The binder covers an exposed strand edge and the neighboring helix on its target, a predicted metal-dependent hydrolase from Romboutsia. This surface offers backbone hydrogen bonds and a nonpolar patch bordered by lysines. The starting design, a 78-residue minibinder, lays its first strand along that edge.

Target sequence: MHEIKYKDNSIKYSIIKKSNIKNIYIKVKYPGIVTVTSPSDISNFHINDLLKSKIHWILNKLHELDEINFSTKKLELIDGDNIYYLGSPYTLRINNNKFLSKNSIYLKENEFIVDISSHIGISNRRNVIYELLKEWFITSGNKKIKERLNIYSKILNIYPENIKVKEQKTTWGTCSSLGNIYINWRIFLAPIDIIDYVLVHELCHLKHMNHSKEFWNLVESVIPNYKNKRKYLRDNSNKLKI

Starting binder sequence: MYFIFVFRNGRPVLEILADEDDNIPEVTVYTDEGTKFYPLGELSDEEKEELEEELEEIFEEMEEDFEELFEELLRRLR

Co-folded model of the target and the binder:
């Protein structure tokens, strides 16, 4: 284990030597794990000097990871938690009821009201509430996205074969070669203008498959400030989860 | 989440932000002429070609743990 010091900070790191690589790789991982993978012919002294010369950069990135990991922490889904919908916070209200035949969730005023059977074990309770929220977001999202689609399809004169809100792991939206658009249910935690951007982006793929100049010109014709929306998604993507 | 920084001849050439499932929301390339940001999924054809060329040069020989990450990155550009 190696160490470098900067002012009041100390960074510990490990070194892995490889014989068949040309580059030095520095992996920085939450909560402060630094690993250097280096060609075999680079001395540990040179590696230490490199890290010292880049210490401000490393510290800034560690800080960024702290913020990202703080914002991506899963909610416990307990009474009083805030659940964002269309960019606004809603209070989770959990009611335990012995006489329920079916668990349910609905939105009333500023609250997500969850009615669950008192027979559900404590260890399984979060999963039940999560699935109710997910189902609610998919159902409400499908309704909302079709509403927005009607507006933007007319503006663009572009109509998809189908549109569906579903769970997607890595993307906010996709457009298939058959003209099907899929929207990640988690985008509905974001403000409506962000949702609109994702929809318009996918609609424009029906006309321009690649992110060409013509593609972005078309997006800009409908959403002049689209770069602000891209920035929002970049900065907040890890906050758009339950 | 984690960052990977790639250095060549003591100079940074590439920065990748990735999650534990190797999803990559953005890549930063460092050149003599400046720093270029590539938010994946929103790239123009020109930006895809630029990034692909730079990645191929950088990843001639790489650590095995990063090879799957970079193959996924190239697949998303194509």
């Amino acid at each position: 284990m190696h160490e470098i010091k900067y002012k009041d900070n100390s960074i510990k790191y490990s070194i892995i030597k490889k014989s068949n690589i040309k580059n030095i790789y520095i992996k920085v991982k939450y909560p402060g794990i630094v690993t250097v993978t280096s060609p075999s012919d680079i001395s540990n002294f040179h590696i230490n000097d490199l890290l010292k010369s880049k210490i401000h950069w490393i510290l800034n990135k560690l800080h960024e990871l702290d913020e990202i990991n703080f914002s991506t922490k899963k909610l416990e889904l307990i009474d009083g938690d805030n659940i964002y919908y269309l960019g606004s916070p809603y209070t989770l209200r959990i009611n335990n009821n012995k006489f329920l035949s079916k668990n349910s969730i609905y939105l009333k005023e500023n609250e997500f009201i969850v009615d669950i059977s008192s027979h559900i074990g404590i260890s399984n309770r979060r999963n039940v509430i999560y699935e109710l929220l997910k189902e609610w977001f998919i159902t409400s999202g499908n309704k909302k996205i079709k509403e927005r689609l009607n507006i933007y399809s007319k503006i663009l004169n572009i109509y998809p074969e189908n549109i569906k809100v579903k769970e997607q792991k890595t993307t906010w939206g996709t457009c298939s070669s058959l003209g099907n658009i899929y929207i990640n249910w988690r985008i509905f935690l974001a403000p409506i203008d962000i949702i609109d951007y994702v929809l318009v982006h996918e609609l424009c793929h029906l006309k321009h498959m690649n992110h060409s100049k013509e593609f972005w010109n078309l997006v800009e014709s409908v959403i002049p400030n689209y770069k602000n929306k891209r920035k929002y998604l970049r900065d907040n993507s890890n906050k758009l989860k339950i | 989440m984690y960052f990977i920084f790639v250095f060549r001849n003591g100079r940074p050439v590439l920065e990748i932000l990735a999650d534990e499932d190797d999803n990559i929301p953005e890549v930063t390339v460092y050149t003599d002429e400046g720093t270029k940001f590539y938010p994946l999924g929103e790239l123009s054809d020109e930006e895809k070609e630029e990034l692909e060329e730079e990645l191929e040069e950088i990843f001639e020989e790489m650590e095995e743990d990063f090879e799957e990450l970079f193959e996924e990155l190239l697949r998303r550009l194509r």

All structures and binding outcomes here are computed, and only experiments could confirm them. Every substitution is in the binder, and each mutant is built from and compared with the best design so far.

Does L17F leave predicted binding unchanged? Yes, essentially. Leu17, on the binder's second strand, has no consistent target contact, while phenylalanine reaches target Ile68. Binder Met1 also gains contacts, but binder Glu20 loses its salt bridge to target Lys29, so the changes may cancel. The substitution is not kept.

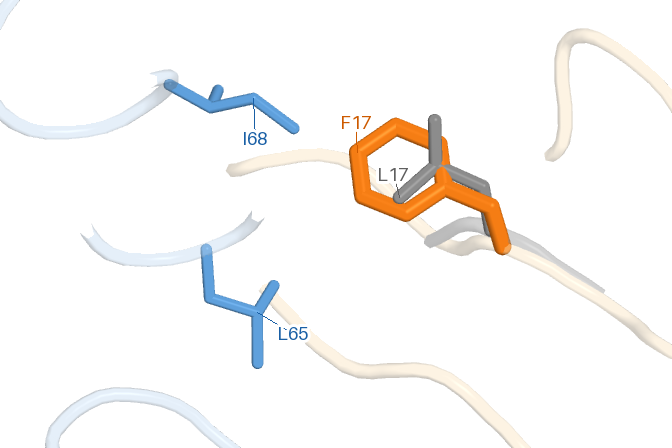
L17F beside target Leu65 and Ile68, with the old side chain gray, the new one orange and target residues blue. Throughout, dashed lines are the polar contacts of just the one model drawn; only those that persist from model to model count as bonds in the text.

Is F5D with E26D harmful or helpful to the modelled complex? Harmful. Phe5, on the binder's first strand, rests against target Ile26, Val28, Trp57 and Lys61, while third-strand Glu26 pairs with target Arg234. The mutant cannot be placed reliably. Burying aspartate in a nonpolar patch is a plausible cause, though the two effects are not separated.

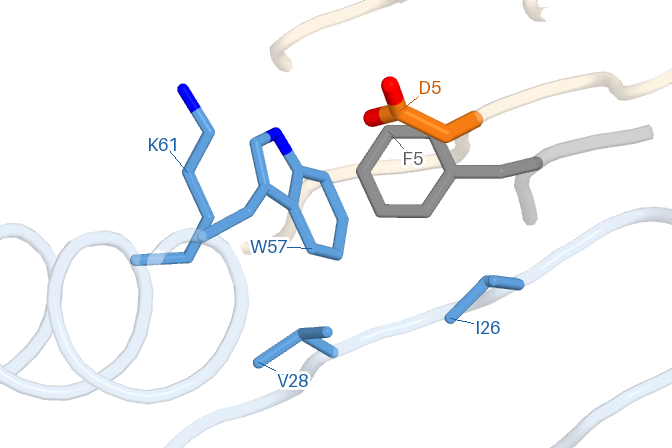
F5D with target Ile26, Val28, Trp57 and Lys61.

How would F3E change the binder's engagement with the target? It is predicted to weaken engagement. Binder Phe3 lies against Lys61, Glu64 and Leu65 of the target helix, and with glutamate no dependable arrangement emerges. An acid probably suits neither the leucine nor the nearby negative charge.

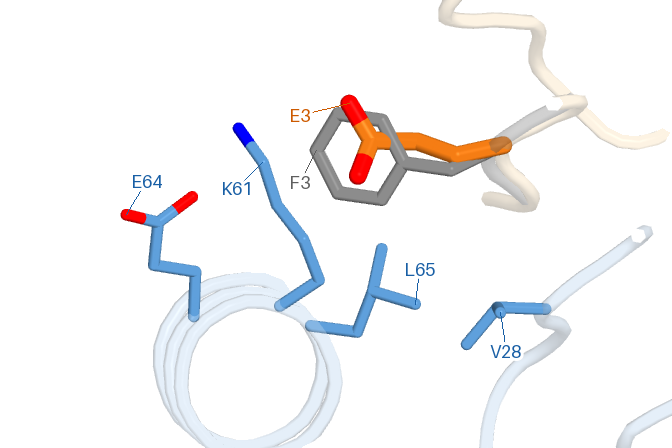
F3E with target Val28, Lys61, Glu64 and Leu65.

Is the mutant with E20R and D21Q a stronger binder? No, it is predicted to be far weaker. Binder loop residues Glu20 and Asp21 form salt bridges with target Lys29 and Lys169, respectively. The mutant's placement is uncertain, but removing both acids and adding a positive charge likely spoils that attraction.

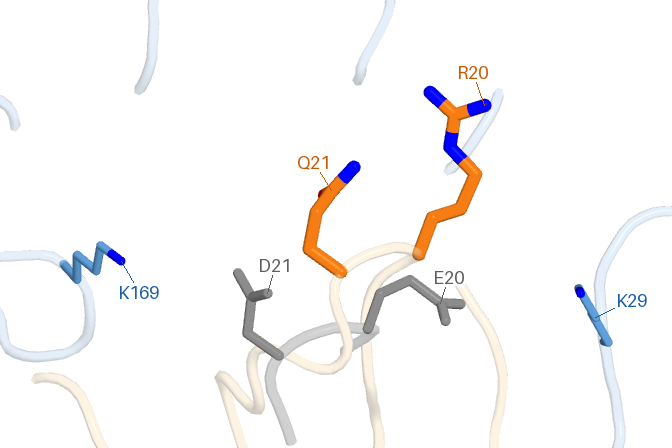
E20R and D21Q with target Lys29 and Lys169.

What, is the computed binding consequence of F3W with L43I? Negligible. Binder Trp3 keeps the backbone hydrogen bond to target Val28 and contact with Lys61 and Leu65, though not Glu64. Binder loop position 43 loses its backbone hydrogen bond to target His211. A larger aromatic ring seems tolerated at position 3, and the starting design stays in place.

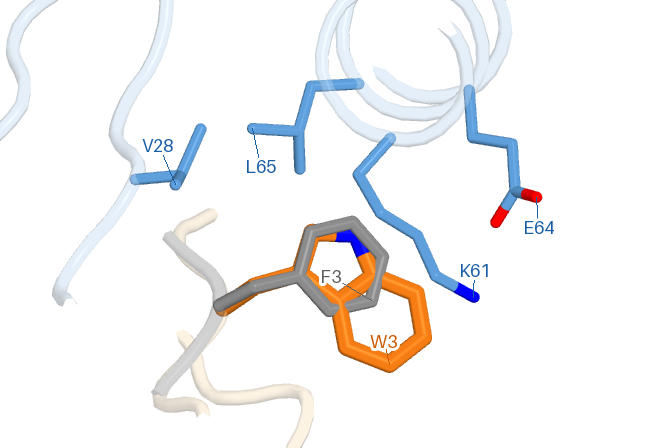
F3W with target Val28, Lys61, Glu64 and Leu65, the old binder laid onto the new pose.

Does the F7L mutant lose affinity for the target? No, it gains predicted affinity and becomes the best design so far. On the binder's first strand, Phe7 touches target Ile26, Leu50, Lys54 and Trp57. Leucine keeps the backbone hydrogen bond to target Ile24 and settles against Ile24 and Ile26. Elsewhere, binder Ile4, Glu61 and Glu63 gain contacts along the target edge, while binder Tyr30 and Glu42 lose some of theirs. The benefit may come from this wider adjustment more than from leucine itself.

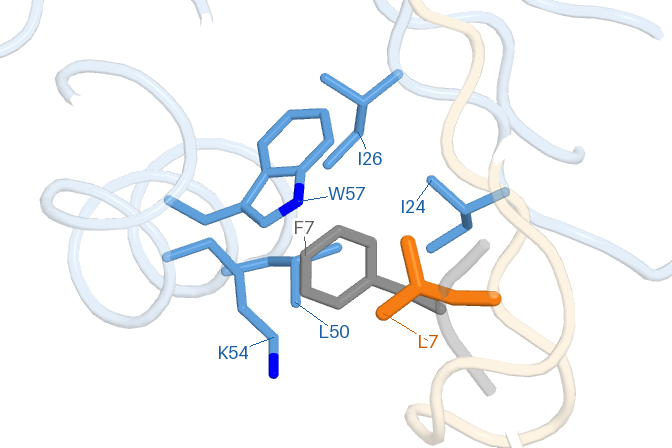
F7L with target Ile24, Ile26, Leu50, Lys54 and Trp57.

Does E63G leave binding unchanged? No, predicted binding goes down. Binder loop residue Glu63 lies against target Ile21 and Tyr25, with a backbone hydrogen bond to the latter. Glycine holds none of these contacts, and the binder shifts. Lost side-chain surface and a floppier loop could both contribute.

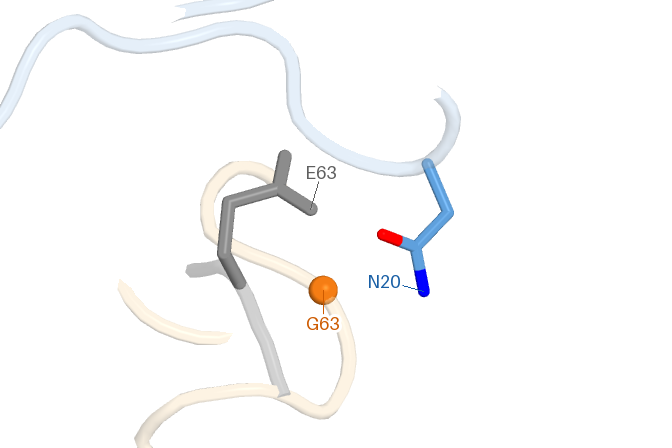
E63G near target Asn20, the old binder laid onto the new pose.

Is S44N harmful or helpful to the modelled complex? Neither; it is roughly neutral and is not kept. Binder loop residue Ser44 has no lasting target contact, and asparagine only grazes target His211, probably too lightly to matter.

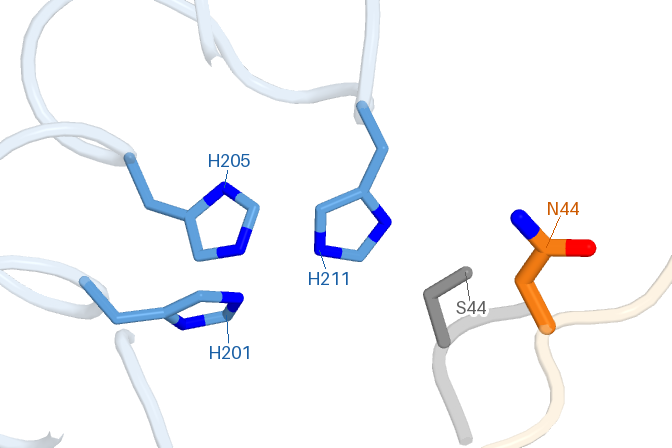
S44N with target His201, His205 and His211.

How would R8N with E46S change the binder's engagement? Predicted engagement stays about level, and neither is kept. Binder position 8 trades a hydrogen bond to target Asn23 for simple contact. In the binder's first helix, Ser46 hydrogen-bonds to target Asn210, where glutamate had no steady partner. These small changes may balance.

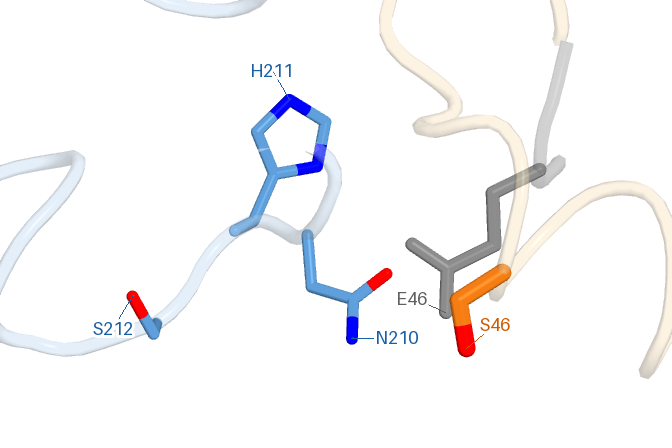
E46S with target Asn210, His211 and Ser212.

Is the mutant with L7R and E42P a stronger binder? No, it is expected to be much weaker. Binder Leu7 sits against target Ile24 and Ile26, whereas binder loop residue Glu42 only brushes target Arg230 and Arg234. The mutant has no trustworthy placement. A charge among the isoleucines is a likely problem, though proline may also distort its loop.

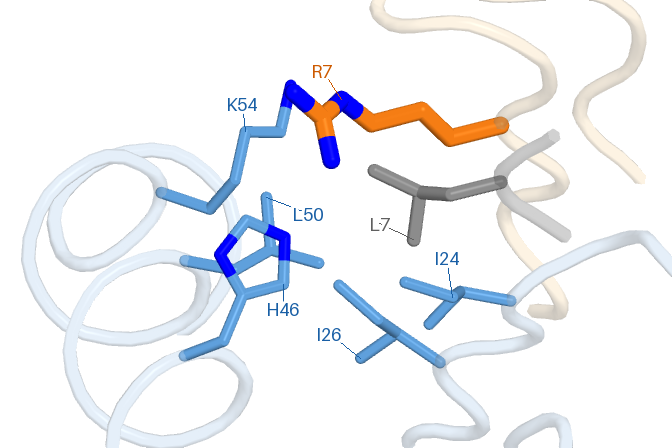
L7R with target Ile24, Ile26, His46, Leu50 and Lys54.

What, is the computed binding consequence of I4Y with E20D? Improvement. On the binder's first strand, Ile4 touches only target Lys27, while tyrosine also reaches Ile26. Binder Asp20 preserves the salt bridge to target Lys29, and binder Glu63 gains one to target Lys18. Broader strand contact and added charge pairing may explain the gain, but neither substitution can be credited alone. Both join F7L in the best design so far.

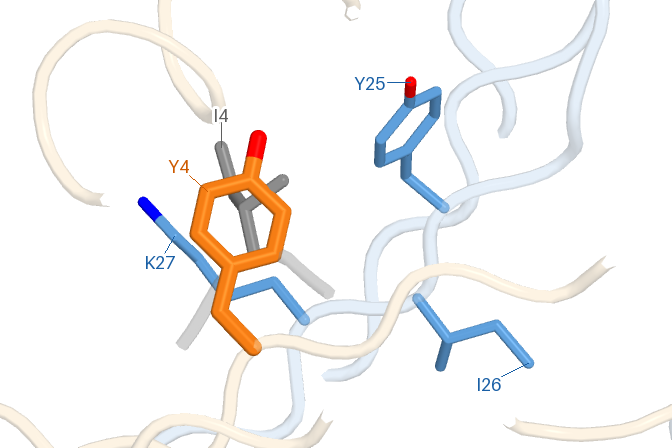
I4Y with target Tyr25, Ile26 and Lys27.

Does the mutant with L7F and E63G lose affinity? Yes, predicted affinity falls sharply. Binder Phe7 touches more of the target than leucine does, adding Ile24, Lys54 and Trp57. Binder Gly63, however, gives up target Lys18, Ile21, Tyr25 and Thr37. The earlier setback with E63G alone points toward the glycine.

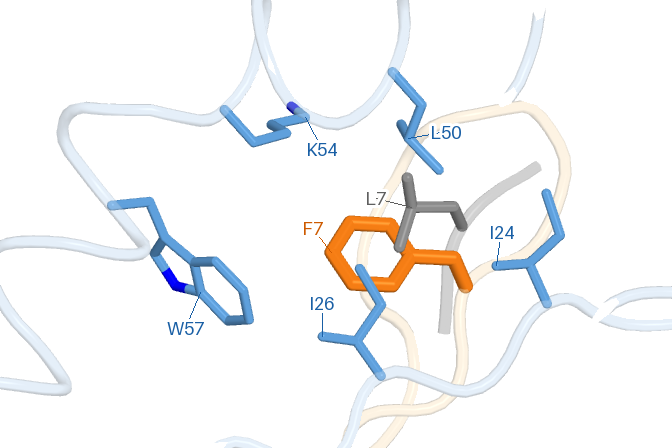
L7F with target Ile24, Ile26, Leu50, Lys54 and Trp57.

Does E63Q leave binding unchanged? No, predicted binding drops a long way. Glutamine still touches target Lys18, Tyr25 and Thr37, and hydrogen-bonds to Thr37. It loses the Lys18 salt bridge, the Ile21 contact and the backbone hydrogen bond to Tyr25. Since the two side chains are similar in size, the negative charge appears important for seating this binder loop.

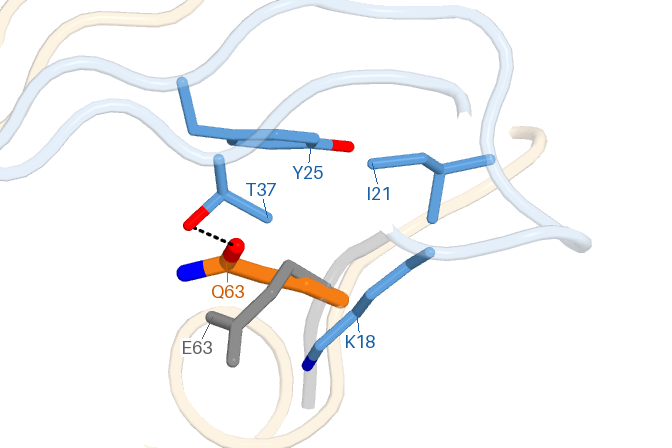
E63Q with target Lys18, Ile21, Tyr25 and Thr37, the old binder laid onto the new pose.

Is F3E with E15R harmful or helpful to the modelled complex? Very harmful. Binder Glu3 retains the backbone hydrogen bond to target Val28 but replaces a ring with an acid beside target Glu64. On the binder's second strand, Arg15 turns a salt bridge with target Lys61 into a meeting of positive charges. Both repulsions probably contribute.

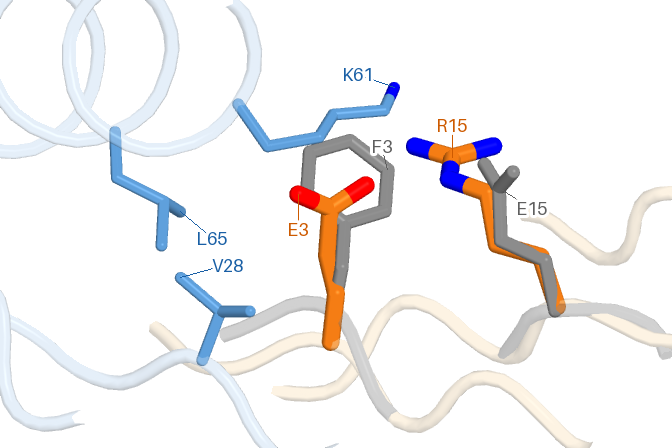
F3E and E15R with target Val28, Lys61 and Leu65.

How would L7F alone change the binder's engagement? Predicted engagement is about the same, so leucine stays. Phenylalanine gives up target Leu50 but adds side-chain contact with Ile24, Lys54 and Trp57. Leucine's earlier advantage thus seems to depend on the surrounding sequence, and E63G looks responsible for the large loss when paired with L7F.

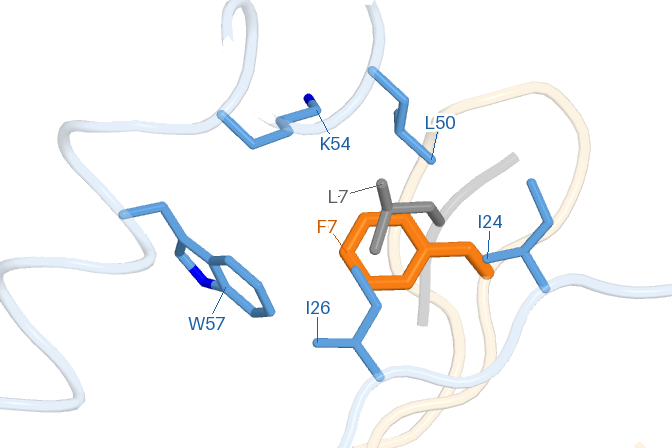
L7F with target Ile24, Ile26, Leu50, Lys54 and Trp57.

Is the mutant with M1D and L17F a stronger binder? No, it is computed to be far weaker. Binder Met1 makes a backbone hydrogen bond with target Tyr30 and leans on Ile68, whereas aspartate only skims that region. Binder position 17 touches target Ile68 either way. The binder shifts, and its Asp20 salt bridge breaks. L17F alone was neutral in the starting design, making the new acid the likelier cause.

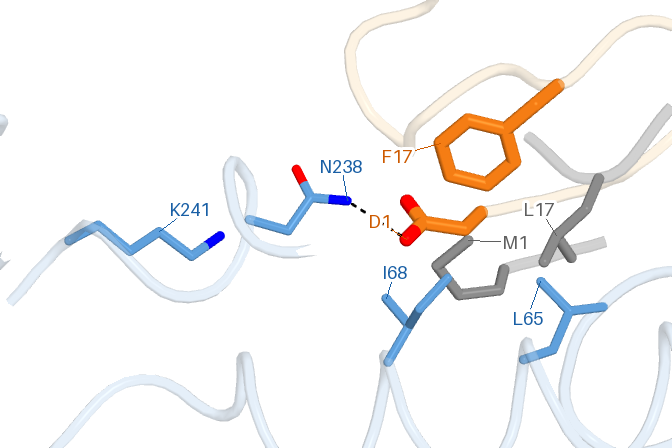
M1D and L17F with target Leu65, Ile68, Asn238 and Lys241.

What, is the computed binding consequence of Y4F? Decline. Without its hydroxyl, the ring contacts target Tyr25 instead of Ile26 and Lys27. Binder Glu63 also loses its backbone hydrogen bond to target Tyr25 and its contact with Thr37. The hydroxyl has no identified hydrogen bond to the target, so the contacts explain its value only partly.

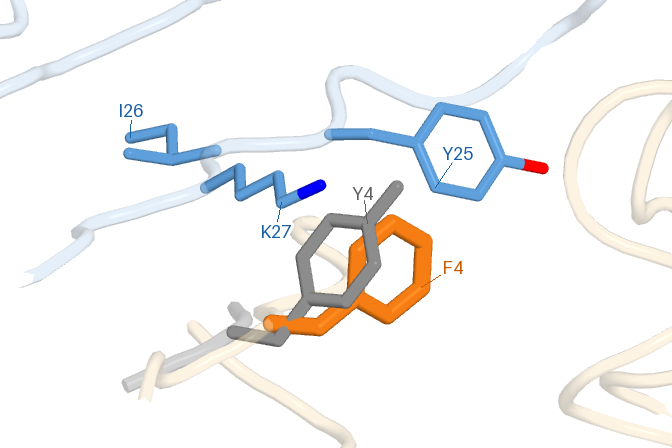
Y4F with target Tyr25, Ile26 and Lys27.

The best design overall carries I4Y, F7L and E20D. It is predicted to bind far better than the start, with a confidently modelled interface.

Final binder sequence: MYFYFVLRNGRPVLEILADDDDNIPEVTVYTDEGTKFYPLGELSDEEKEELEEELEEIFEEMEEDFEELFEELLRRLR

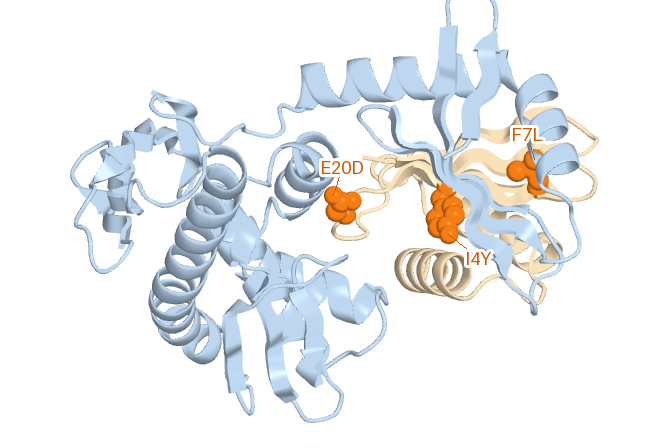
The final complex, with the target pale blue, the binder pale orange and the side chains changed by I4Y, F7L and E20D as orange spheres.

The predictions favor a binder whose positions 1, 3, 5 and 7 pair through the backbone with target Tyr30, Val28, Ile26 and Ile24 and carry nonpolar side chains: methionine at 1, an aromatic ring at 3, phenylalanine at 5, and leucine or phenylalanine at 7. At binder position 4, they prefer tyrosine to phenylalanine. Around this strand they favor acids facing lysines, most clearly binder Glu63 at target Lys18. Binder Glu15 at target Lys61 and an acid at binder position 20 for target Lys29 fit the same pattern, though that evidence comes from paired substitutions. They disfavor charges at the nonpolar positions, positive side chains facing the target's lysines, and glycine or glutamine in place of binder Glu63.